The target is a Holliday junction resolvase from TACK group archaea: MGQTPYRRGRGREYYALRILRSEGWMCCRSAASHSPVDIFAGKDGEVLLVQVKGEKGRMGRGELQRFLSWVEAFNARGEIWYFTRKGVRRVDVGGSRRSEGRGDPREGSAVRF

The starting binder is an antibody Fv, numbered sequentially along each chain: VH: EVQLQQSGPELVQPGASVKISCKTSGYDFEILYIHWVKQSHGKSLEWIGGIQVVRGKTSYKQSFKDKATLTVDKSSSTAYMELNSLTSEDSAVYYCATNRLPYWGQGTLVTVSA VL: DILLTQSPAILSVSPGERVSFSCRASQSIRSYLHWFQQRINGSPRLLIEYTTRSVSGIPSRFSGSGSGTDFTLTINSVESEDIADYYCQQDRYYPLTFGSGTKLEIK

At the start, the heavy chain lies against the target's helical stretch from R61 to E72 and its strand residues V91 and D92. The light chain meets target E46, R77 and the loop around R97. All structures here come from a model, and all binding effects are predicted from them, not measured.

The first mutation is heavy-chain R100G. The arginine forms salt bridges with target E79 and D92 but sits near the like-charged R77. Carrying glycine, the binder is predicted to bind better, and this becomes the working design. G100 makes little contact, but heavy-chain H35 gains a hydrogen bond to the target's V111 backbone, and heavy-chain W47 meets target F113. Removing the long side chain probably makes room for the target's C-terminal tail.

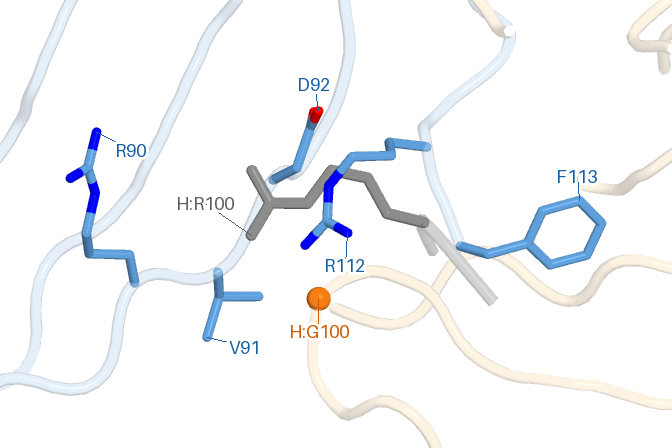
Heavy-chain R100G near target D92, R112 and F113, with the old residue gray, the new orange and the target blue. Only one of the repeated predictions is pictured each time, with dashes for its possible hydrogen bonds; the discussion ignores those that don't recur across predictions.

The next mutant combines heavy-chain Y33R with light-chain R30S and D91S. The tyrosine rests against target A110 and V111, the arginine pairs with target E46, and the aspartate with target R97. With these mutations, predicted binding appears diminished. The pose shifts, both salt bridges go, and heavy-chain positions 33 and 35 release target V111. Any of these losses could contribute.

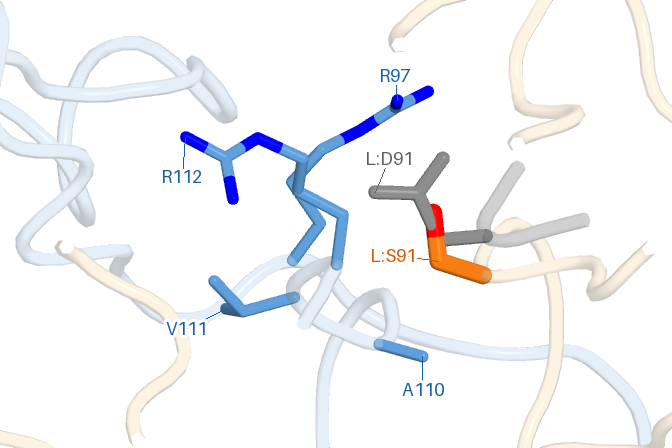
Light-chain D91S near target R97 and R112.

Heavy-chain I31T and light-chain L96A shrink side chains that touch target L64 and F113, respectively. The takeaway is that modelled binding deteriorates. Both replacements only graze the target, suggesting a cost in hydrophobic packing.

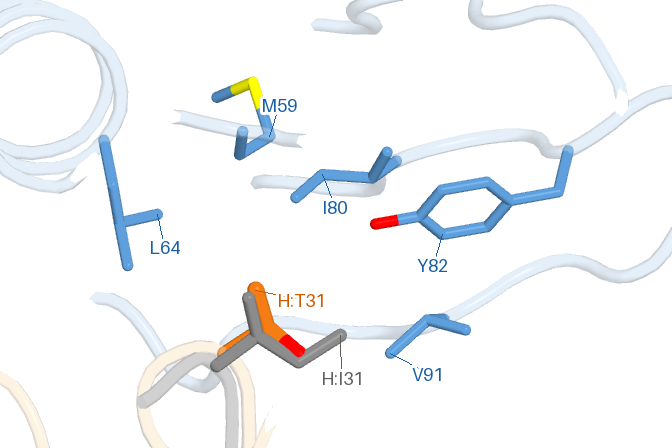
Heavy-chain I31T near target M59, L64 and V91.

Heavy-chain Q52S comes with light-chain H34Q and Y94N. The glutamine makes little contact, the histidine touches target R112, and the tyrosine lies along target R97, E107, G108 and A110. If these mutations are introduced, binding is expected to weaken. S52 and Q34 hold no stable contact, and N94 keeps only target R97, so reduced loop coverage is a plausible cause.

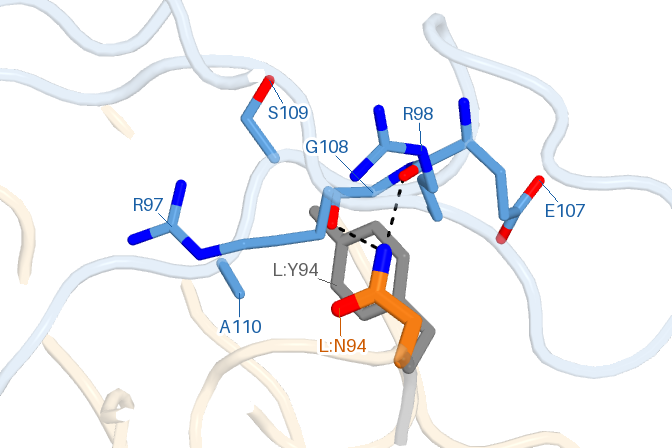
Light-chain Y94N near target R97, R98 and E107 to A110.

Light-chain L96W enlarges a leucine that sits against target F113. Predicted binding shows no clear change, and the leucine stays. In a shifted pose, the tryptophan only brushes target R97 and heavy-chain contacts with target V111 are lost. A new salt bridge from light-chain R53 to target E79 may help compensate.

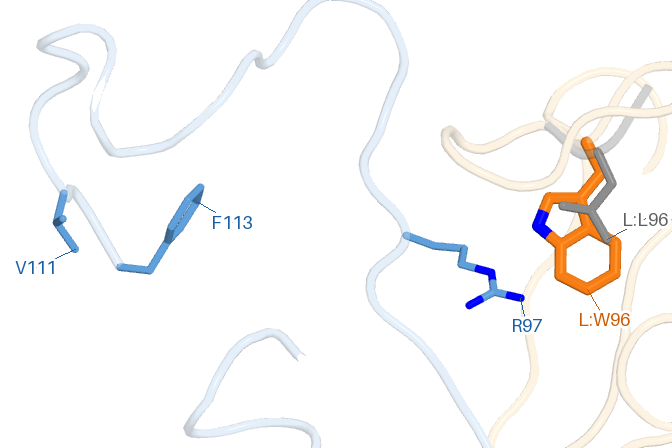
Light-chain L96W near target R97, V111 and F113.

Light-chain Y32W replaces a tyrosine that hydrogen-bonds to target E46 and leans on R77. Carrying it, the binder is predicted to bind like the working design, which is retained. The tryptophan touches target R77 and R97, while the pose shifts and heavy-chain H35 loses target V111. Gains and losses may cancel.

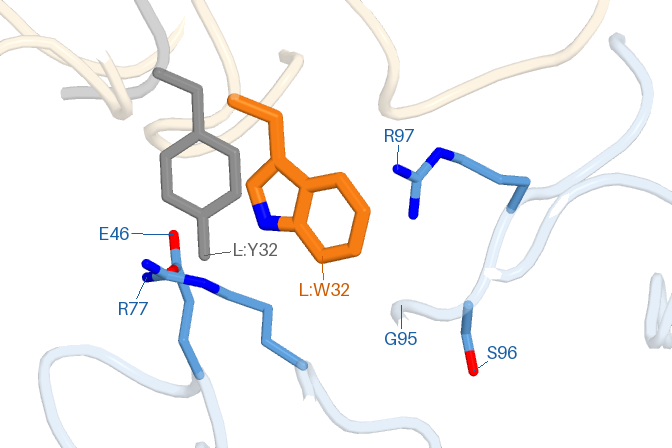
Light-chain Y32W near target E46, R77 and R97.

Heavy-chain H35L and N99K replace residues that hydrogen-bond to the target backbone at V111 and D92, respectively. In their presence, computed binding appears reduced. Both bonds vanish, the pose shifts, and heavy-chain V37 and W47 lose target F113. The original polar pair likely helps seat the tail.

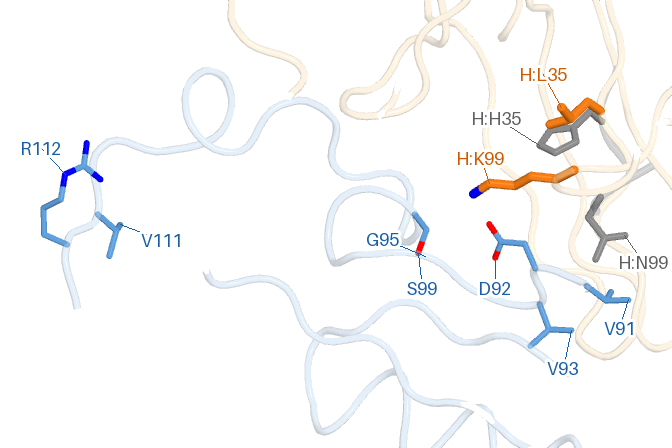
Heavy-chain H35L and N99K near target D92, V111 and R112.

Another mutant joins heavy-chain E30Q and V54S with light-chain Y94K. On the target, the glutamate touches R61, the valine L64 and Q65, and the tyrosine the loop residues around G108. The predicted result is poorer binding. Although K94 pairs with target E107 and Q30 bonds to the target's M59 backbone, lost packing on the helix and loop may outweigh these gains.

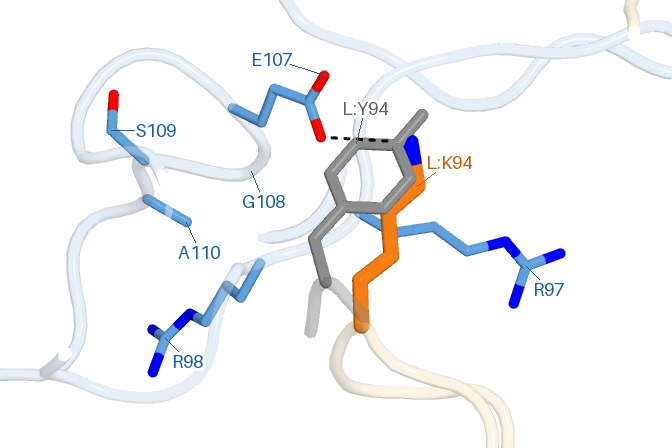
Light-chain Y94K near target R98, E107 and G108.

Heavy-chain L101I reshapes a side chain resting on target R89. If it is introduced, binding should stay about the same by prediction, and it is not kept. The isoleucine loses that contact, but heavy-chain Y27 picks it up, perhaps evening the balance.

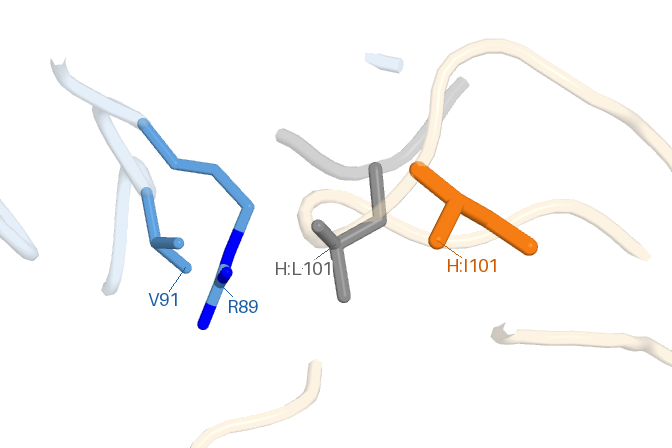
Heavy-chain L101I near target R89 and V91.

Heavy-chain E30D and light-chain R30S shorten a glutamate touching target R61 and an arginine engaging target D44 and E46. The predicted direction for binding is upward, and both enter the working design. D30 makes only slight contact, S30 hydrogen-bonds to target D44, and the backbone of light-chain D91 gains a bond to target R77. With a salt bridge lost, these contacts do not clearly explain the gain.

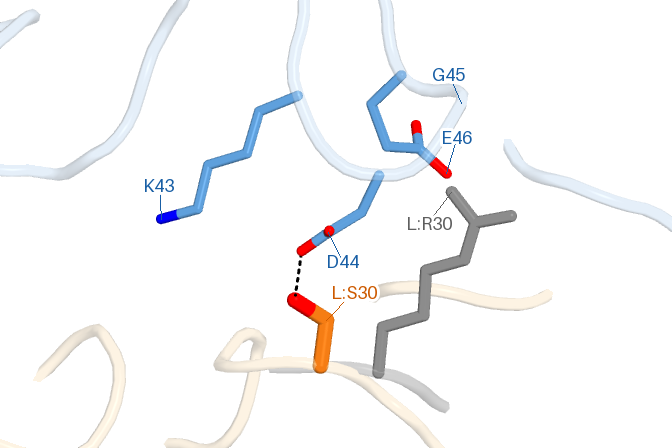
Light-chain R30S near target D44 and E46.

Heavy-chain A97V is paired with light-chain D91Y. The alanine touches target F113, and the aspartate forms salt bridges with target R77 and R97. Carrying both mutations, the binder is predicted to bind worse than the working design. V97 still reaches target F113, while Y91 lies against target R77 and R112 without pairing charges, which is the likelier cost.

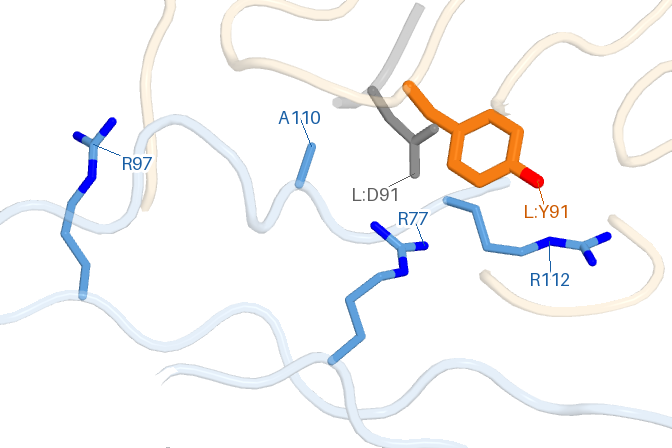
Light-chain D91Y near target R77, R97 and R112.

Heavy-chain N99S and light-chain Y94D alter residues bonded to the target backbone at D92 and R98, and the asparagine also touches target V111. In their presence, modelled binding appears diminished. Both bonds survive and D94 adds one to target S109. However, S99 misses target V111 and light-chain E49 stops packing against target R112, so a looser tail may be responsible.

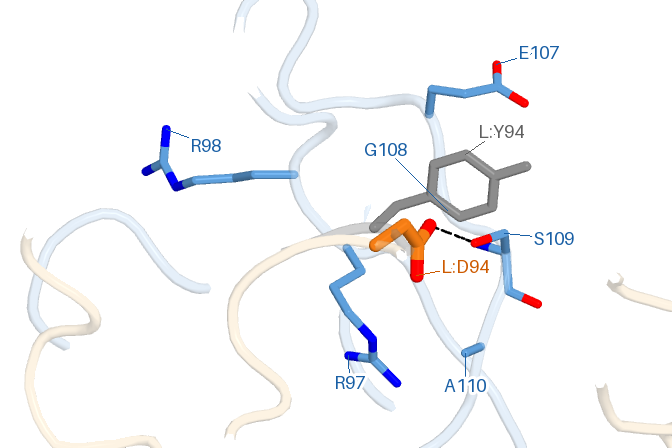
Light-chain Y94D near target R97, R98 and S109.

Heavy-chain I31Q comes with light-chain S31N and Y94F. The isoleucine touches target M59 and L64, the serine skims target K43, and the tyrosine shares a backbone hydrogen bond with target R98. The takeaway is that predicted binding improves, and all three are carried forward. Q31 bonds to the target's M59 backbone, N31 changes little, and F94 adds packing against target G108, S109 and A110. The less polar ring may suit this loop, though its effect is not isolated.

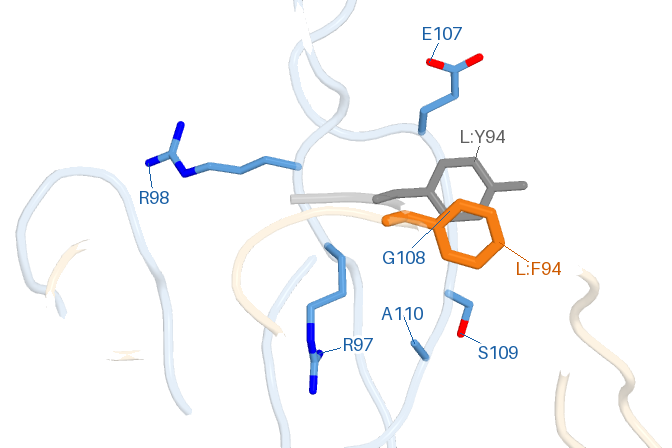
Light-chain Y94F near target R98 and G108 to A110.

Light-chain D91S, now alone, removes the carboxylate paired with target R77 and R97. If it is introduced, binding is expected to weaken sharply. Serine keeps a backbone bond to target R77 and contact with R112, but neither salt bridge. This argues that the target's arginine cluster needs a negative charge here.

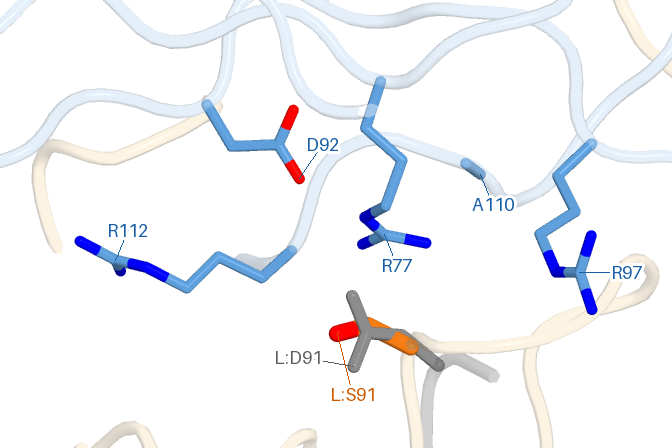
Light-chain D91S near target R77, R97 and R112.

Heavy-chain R55M, N99Y and G100H change an arginine paired with target E72, an asparagine holding target D92 and V111, and the glycine beside the tail. The predicted direction for binding is steeply downward. H100 bonds to target D92, but the salt bridge goes, Y99 finds no stable partner, and the shifted pose loses contacts with target V111. Added bulk probably crowds the tail, though the lost charge may also matter.

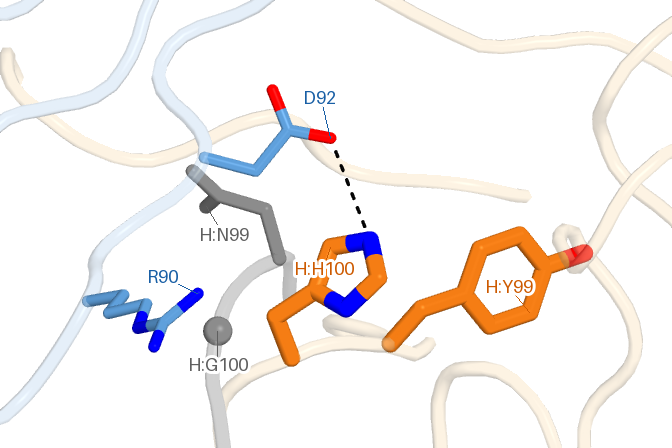
Heavy-chain N99Y and G100H near target R90 and D92.

Heavy-chain Q31I is combined with light-chain Y32W and Y50D. The glutamine bonds to the target's M59 backbone, Y32 touches target R77, and Y50 bonds to target E79 and leans on R112. Carrying these mutations, the binder is predicted to bind better than the working design, and all are kept. I31 contacts target M59, L64 and V93, W32 spreads across target W25, K43, D44, E46 and R77, and D50 forms a salt bridge with target R112. Since Y32W alone was neutral earlier, any benefit from it probably depends on its surroundings.

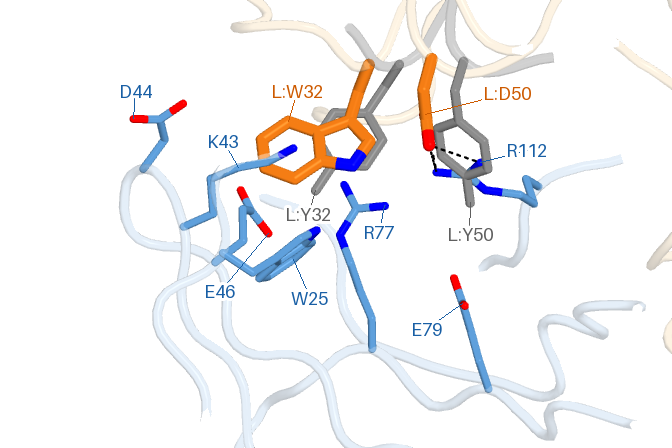
Light-chain Y32W and Y50D near target W25, E46, R77 and R112.

This mutant is the best overall, predicted to bind far better than the start. It carries heavy-chain E30D and R100G with light-chain R30S, S31N, Y32W, Y50D and Y94F: VH: EVQLQQSGPELVQPGASVKISCKTSGYDFDILYIHWVKQSHGKSLEWIGGIQVVRGKTSYKQSFKDKATLTVDKSSSTAYMELNSLTSEDSAVYYCATNGLPYWGQGTLVTVSA VL: DILLTQSPAILSVSPGERVSFSCRASQSISNWLHWFQQRINGSPRLLIEDTTRSVSGIPSRFSGSGSGTDFTLTINSVESEDIADYYCQQDRYFPLTFGSGTKLEIK

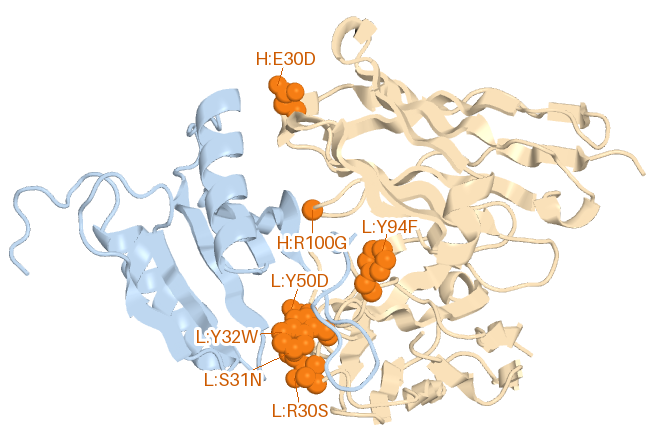
The final complex, with the target pale blue, the binder pale orange and side chains that differ from the start as orange spheres.

The predictions favor a binder that houses the target's tail between its two chains. That means glycine at heavy-chain 100, hydrogen bonds to the target backbone from heavy-chain H35 and N99, and a hydrophobic framework pocket for target F113. They also favor acidic residues facing target R77, R97 and R112, most clearly light-chain D91, with light-chain D50 supported only in combination.

More tentatively, they favor aromatic rings at light-chain 32 and 94, short polar side chains at position 30 of both chains, and heavy-chain V54 and R55 against the target helix. Heavy-chain 31 can be isoleucine or glutamine. The changes to avoid are neutralizing light-chain D91, adding bulk at heavy-chain 99 and 100, and trading the ring at light-chain 94 for a polar or charged side chain, even when that creates a new hydrogen bond or salt bridge.